Student: Which surface of the target does this antibody Fv cover? The target is transcription elongation factor GreA from a Bacillota bacterium.

Target sequence: MAEQEVFLTMAGLRKLQEDLVYLKTVRRKEAASSMRDALFTGGSWENPDYEMCKMELASIERQIQTLENLLGNAKVIDGQEISTDQVRVGHMVRIHDMETGEEMEFMIVGSVEADPAASKISHRSPVAQALLGRKVGDLVQVDVPAGQFVYKITAICNKTL

Starting Fv: VH: EVQLLESGGGLVQPGGSLRLSCAASGLTIDRYMMTWVRQAPGKGLEWVSGIYPLVGLVYYADSVKGRFTISRDNSKNTLYLQMNSLRAEDTAVYYCAKNSRRGYSFDYWGQGTLVTVSS VL: DIQMTQSPSSLSASVGDRVTITCRSSQGISNRLAWYQQKPEKAPQSLIYAASNLQSGVPSRFSGSGSGTDFTLTISNLQPEDFATYYCQQGYTFPRTFGGGTKVEIK

Modelled complex:
Amino acid sequence: MAEQEVFLTMAGLRKLQEDLVYLKTVRRKEAASSMRDALFTGGSWENPDYEMCKMELASIERQIQTLENLLGNAKVIDGQEISTDQVRVGHMVRIHDMETGEEMEFMIVGSVEADPAASKISHRSPVAQALLGRKVGDLVQVDVPAGQFVYKITAICNKTL
Amino acid sequence: EVQLLESGGGLVQPGGSLRLSCAASGLTIDRYMMTWVRQAPGKGLEWVSGIYPLVGLVYYADSVKGRFTISRDNSKNTLYLQMNSLRAEDTAVYYCAKNSRRGYSFDYWGQGTLVTVSS
Amino acid sequence: DIQMTQSPSSLSASVGDRVTITCRSSQGISNRLAWYQQKPEKAPQSLIYAASNLQSGVPSRFSGSGSGTDFTLTISNLQPEDFATYYCQQGYTFPRTFGGGTKVEIK
């Protein structure tokens, strides 16, 4: 994966830090203990219970490494006001679909926190990529295999609209 | 010719799960907002959930939020509704519907699939 | 949520009559109102969109009017095939909401 900044809200950062602590202090400790207990059931290098514990521990270690890398590249997007002269990651954006007349409001966030049901759209999505850097009043065209979409940006805000 | 065909309904016990499908032909589902609407026996129409094209925002009625998940598979041109933790009041005919291009109404409807939740 | 109040809940009329169904929203919805016809055991079908525009294929005896909060569906020269339940629906905000329905019975 290309080393890109990982955009997180402060709440998202805190949650991932808590998840990392839980993996290190609870899950890893339990897996290591289970692996040691499995060694007392017979030959350690061919013991099926030992091999299952070893695989679980390896999985936990991979999860820890993933979270550490993610946190090491984290950039907080809601720690201070962001200029609303153009669309940036962390903004709430209102757009008007020029074909249907529907209006939509969503926050542009890092991919880790994307949640369409909570109106949070990944900064890497085609629509977000087309919106970033644009200003209120701009017409934005997005061409995808499904067809052409045209939006007008009607508001940019730092908080939920 | 636009056609929407729902499937996956049936009888399920409270607390159970079902996944409804809506196979579309004559339209590309990622081009339009797609919607689930339900109707309990002898009752009126109730909007359940919708998914926007491209942007992918999803919306749910409060009565189903946290239990139902709308999704689509563009390669199969199919809309889905995953229904979990089903309750008796979820008993209804479920319709798949397409929003019109000029925004506010449902111009094509499927024939519906019946979901019955009873012990 | 925007509440949609339809009246009457049912009516009986003779072939040839003019019937009127009303729909009131709990707040302004501009012209973002649709009417649907549903016959027994069938899916709803779009009748009118944007308060007053007839869907393709809908007979001209159907008409819609209104804006803001008060909307009316009128059926002139009622026909036997117009026996159905009619629903209004607002498209102004989410969740989309429907009126309670009006059952039209032919005498």

Tutor: It covers a hydrophobic patch, including M104, F106, I121, V127 and F149, and an acidic edge formed by D97, E99 and E102. Target residues have no prefix, while H: and L: mark the binder's heavy and light chains, each numbered sequentially. All structures and binding outcomes here are computed estimates, and none has been measured.

Student: What does H:G56->F do in CDR-H2?

Tutor: The modelled interface deteriorates sharply. Glycine only grazes P116, and with phenylalanine the complex cannot be placed reliably. The loop probably needs glycine's small size or backbone freedom.

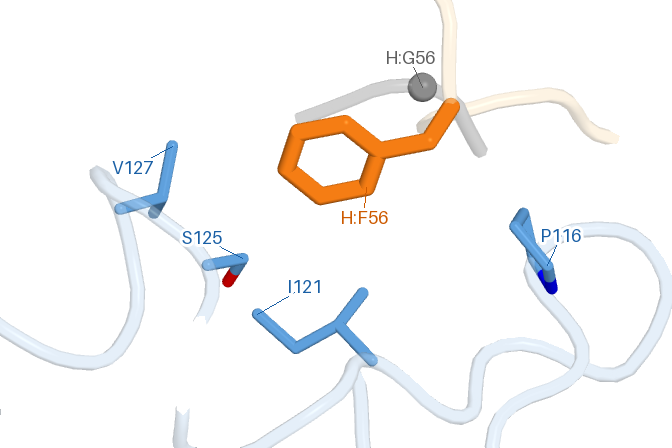
H:G56->F near P116, I121, S125 and V127, with the old side chain gray, the new one orange and target residues blue. Here and below, any dashes link polar atoms that lie close in one sampled model; the text counts only contacts that most of the models share.

Student: And next door, H:V55->F?

Tutor: That variant ranks far worse. Valine nestles against M104, F106, I121 and V127, whereas phenylalanine yields no trustworthy binding arrangement. The ring is hydrophobic too, but likely too large for this space.

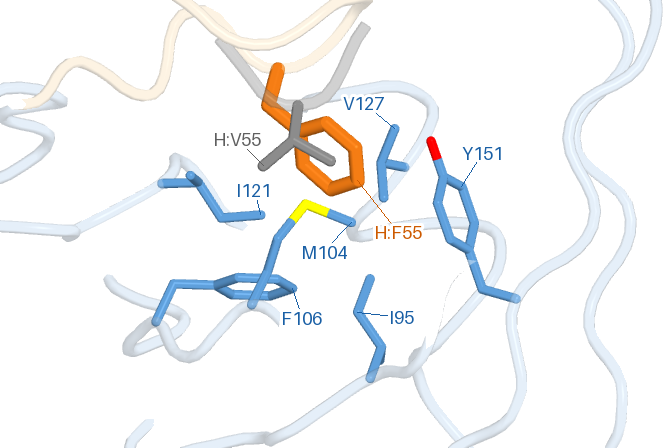
H:V55->F among I95, M104, F106, I121, V127 and Y151.

Student: How does L:R32->V in CDR-L1 fare?

Tutor: Predicted affinity decreases. Arginine just brushes G101, and valine makes no lasting contact. So faint a contact hardly explains the drop.

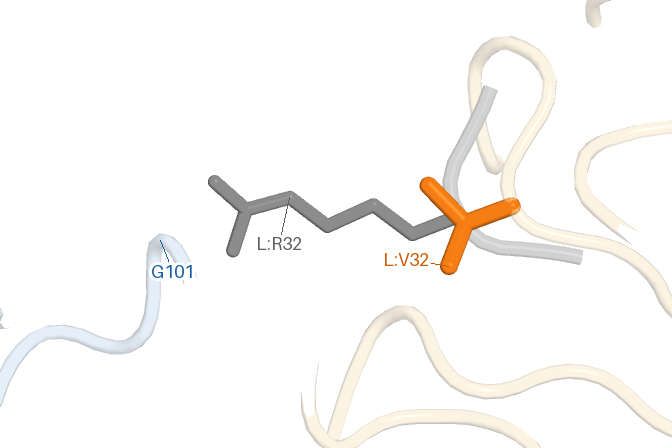
L:R32->V beside G101.

Student: What about H:P53->I in CDR-H2?

Tutor: It underperforms heavily in silico. Proline rests against F149, and with isoleucine the binder's placement becomes uncertain. Proline's rigid ring may also shape the loop that presents the neighbouring hydrophobic side chains.

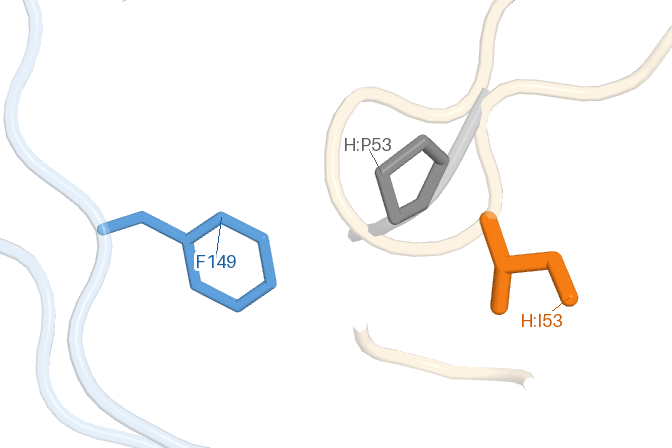
H:P53->I near F149, with the variant overlaid on the earlier design's pose.

Student: What happens with H:Y104->L in CDR-H3?

Tutor: The modelled interface improves, and this variant becomes the incumbent. Tyrosine skims T100, G101 and E102, while leucine has no consistent contact. Elsewhere, H:Y52 trades its hydrogen bond to E102 for bonds to D97 and T100, and H:R101 gains a salt bridge to D97. Removing the ring may let these neighbours settle better against the acidic edge.

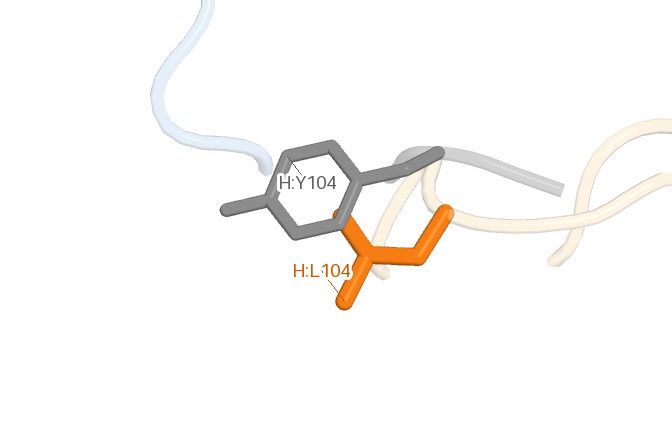
H:Y104->L, with the old binder overlaid on the new pose.

Student: On that background, what does H:Y59->M in CDR-H2 do?

Tutor: Predicted binding is greatly reduced. Tyrosine only grazes M104, yet methionine leaves the complex without a dependable pose. That slight contact doesn't account for the loss.

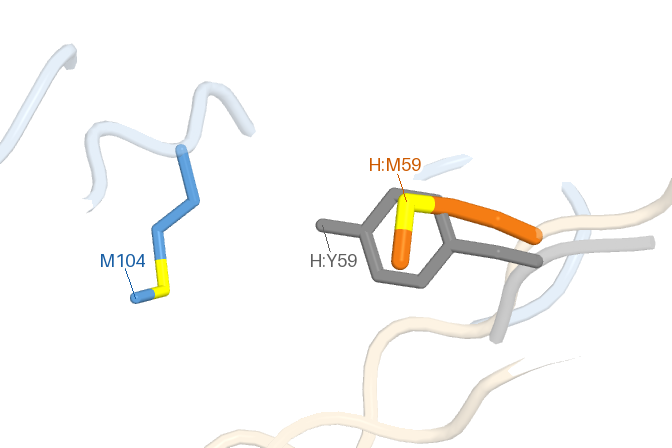
H:Y59->M beside M104.

Student: And H:R101->T in CDR-H3?

Tutor: Predicted affinity decreases steeply. Arginine forms salt bridges with D97 and E99 and lies against T100 and F149. With threonine, no reliable complex emerges, presumably because a short, neutral side chain supplies neither the reach nor the charge.

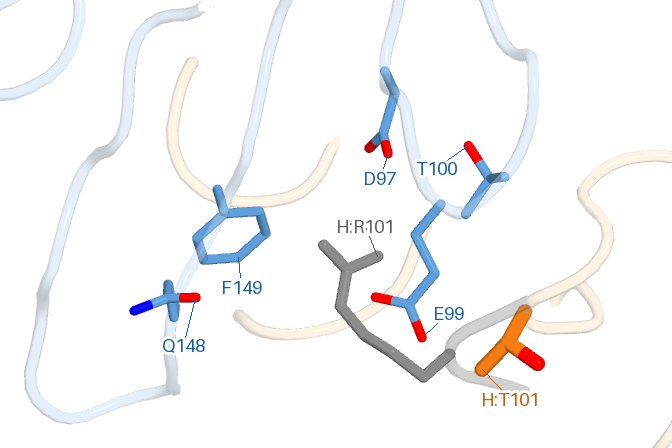
H:R101->T with D97, E99, T100, Q148 and F149.

Student: How does L:R32->M compare with the incumbent?

Tutor: It ranks far worse. In this incumbent the arginine forms a salt bridge with E102, which uncharged methionine cannot make, and the variant's pose is uncertain. The lost bridge may contribute here, though valine also ranks worse in a background without it.

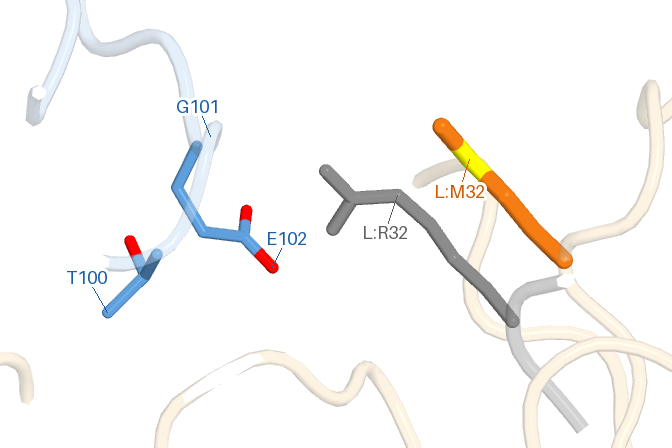
L:R32->M near T100, G101 and E102.

Student: What comes of H:Y52->Q in CDR-H2?

Tutor: It outperforms the incumbent in silico and replaces it, keeping H:L104. Tyrosine hydrogen-bonds to D97 and T100 and presses against E102 and M104. Glutamine retains only the M104 contact, while H:L104 now meets E102. The slimmer side chain may ease crowding enough to outweigh the lost hydrogen bonds.

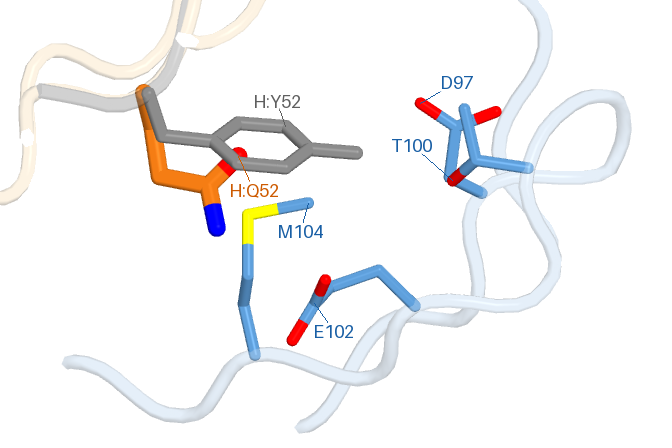
H:Y52->Q with D97, T100, E102 and M104.

Student: From there, what about H:Y59->K?

Tutor: The modelled interface deteriorates greatly. Lysine loses tyrosine's light touch on M104, and H:R101 no longer rests on T100. Since both flexible replacements fare badly, I infer that the aromatic ring may support the binder's own structure.

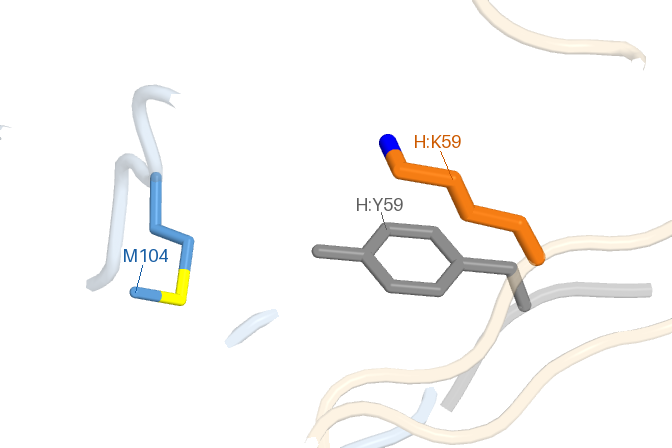
H:Y59->K beside M104.

Student: And L:R32->L?

Tutor: Predicted binding is essentially unchanged, so the incumbent stays. Arginine now hydrogen-bonds to the backbone of G101, and leucine keeps no regular contact. Valine, methionine and leucine each enter a different background, so the effects of side chain and context cannot be separated.

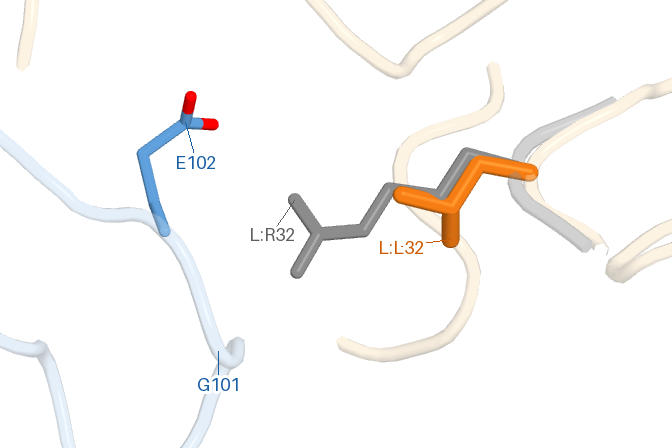
L:R32->L near G101 and E102.

Student: What does H:S100->L do in CDR-H3?

Tutor: It ranks about level, and serine stays. Serine grazes T100, and leucine finds no stable partner. H:R101 gains a backbone-to-backbone hydrogen bond with T100 while H:V58 loses contact with P116, changes that may offset each other.

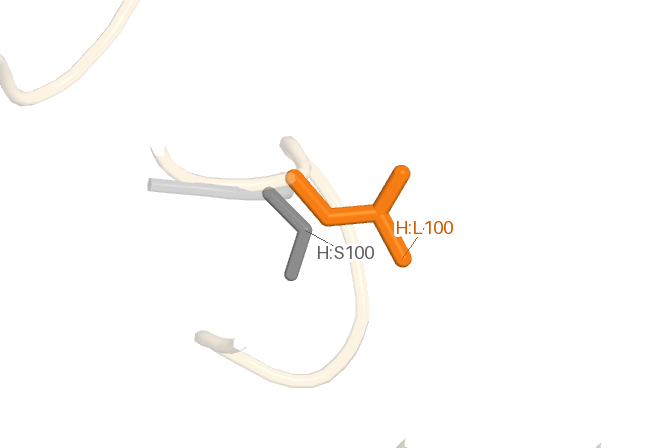
Close-up of H:S100->L.

Student: How about H:D30->N in CDR-H1?

Tutor: Predicted affinity holds about steady, and the substitution is not kept. Both residues sit against A146. They are similar in shape and alanine's side chain is uncharged, so charge seems to matter little here.

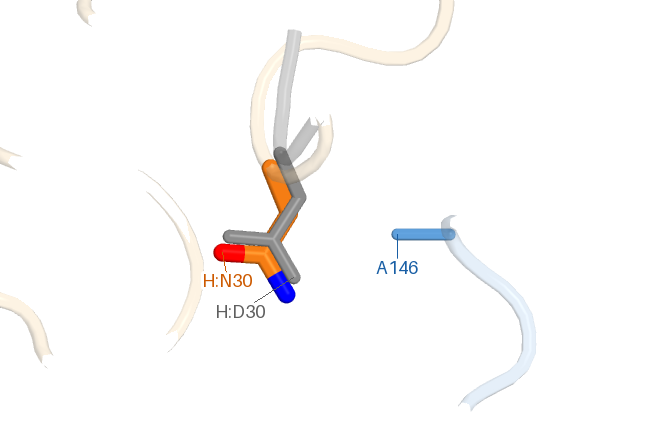
H:D30->N beside A146.

Student: And H:N99->Q in CDR-H3?

Tutor: Predicted binding is improved, making this the incumbent. Asparagine has no persistent target contact, but glutamine hydrogen-bonds to E102. Its extra methylene probably brings the amide within reach. The gain comes even though H:Q52 loses contact with M104 and L:F94 with E102.

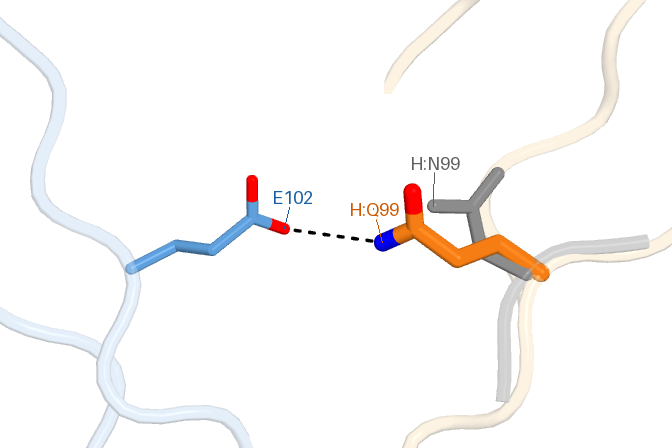
H:N99->Q beside E102.

Student: What happens with H:L57->S in CDR-H2?

Tutor: The variant underperforms in silico. Leucine lies across M104, F106, S119 and I121, whereas serine only brushes E105, P116 and S119. A small polar residue likely leaves this hydrophobic surface poorly covered.

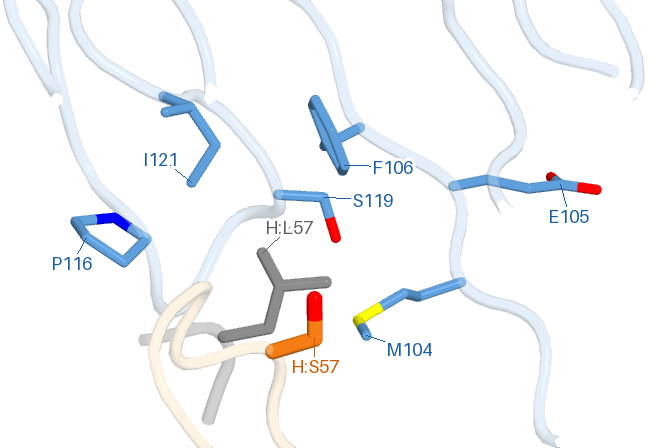
H:L57->S with M104, E105, F106, P116, S119 and I121.

Student: Which design comes out best overall?

Tutor: The one carrying H:Y104->L + H:Y52->Q + H:N99->Q. It ranks far better than the start, and its interface is modelled with confidence.

Final Fv: VH: EVQLLESGGGLVQPGGSLRLSCAASGLTIDRYMMTWVRQAPGKGLEWVSGIQPLVGLVYYADSVKGRFTISRDNSKNTLYLQMNSLRAEDTAVYYCAKQSRRGLSFDYWGQGTLVTVSS VL: DIQMTQSPSSLSASVGDRVTITCRSSQGISNRLAWYQQKPEKAPQSLIYAASNLQSGVPSRFSGSGSGTDFTLTISNLQPEDFATYYCQQGYTFPRTFGGGTKVEIK

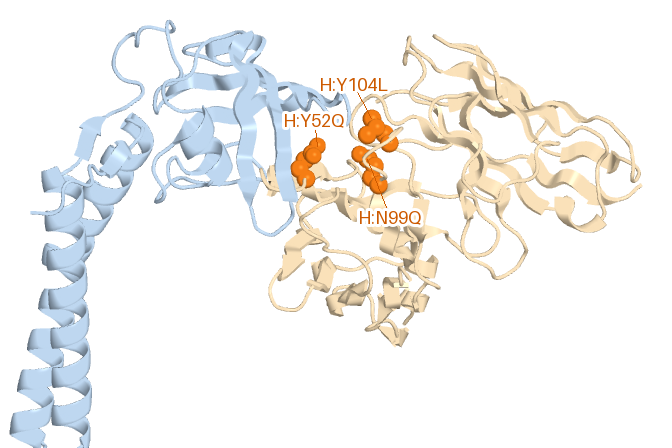
The whole final complex, with the target pale blue, the binder pale orange and the side chains that differ from the start as orange spheres.

Student: So what does this target want from a binder?

Tutor: The predictions favor a closely fitted hydrophobic CDR-H2. H:P53 meets F149, H:L54 covers V127, V142, V144, F149 and Y151, and H:V55 and H:L57 share M104, F106 and I121. H:L54 has no variant here, so its role rests on contacts alone.

At the acidic edge, they favor long side chains that carry positive charge or donate hydrogen bonds: H:R101 for D97 and E99, and H:Q99 for E102. H:R31 and L:R96, also unvaried, add salt bridges to E99 and E102 respectively. Nearby, H:Q52 and H:L104 are preferred to bulkier tyrosines.

The modelled outcomes argue against large rings in place of H:V55 or H:G56, a small polar residue for H:L57, and giving up H:P53, H:Y59 or H:R101. Keeping L:R32 is the cautious choice, since none of its replacements ranks better.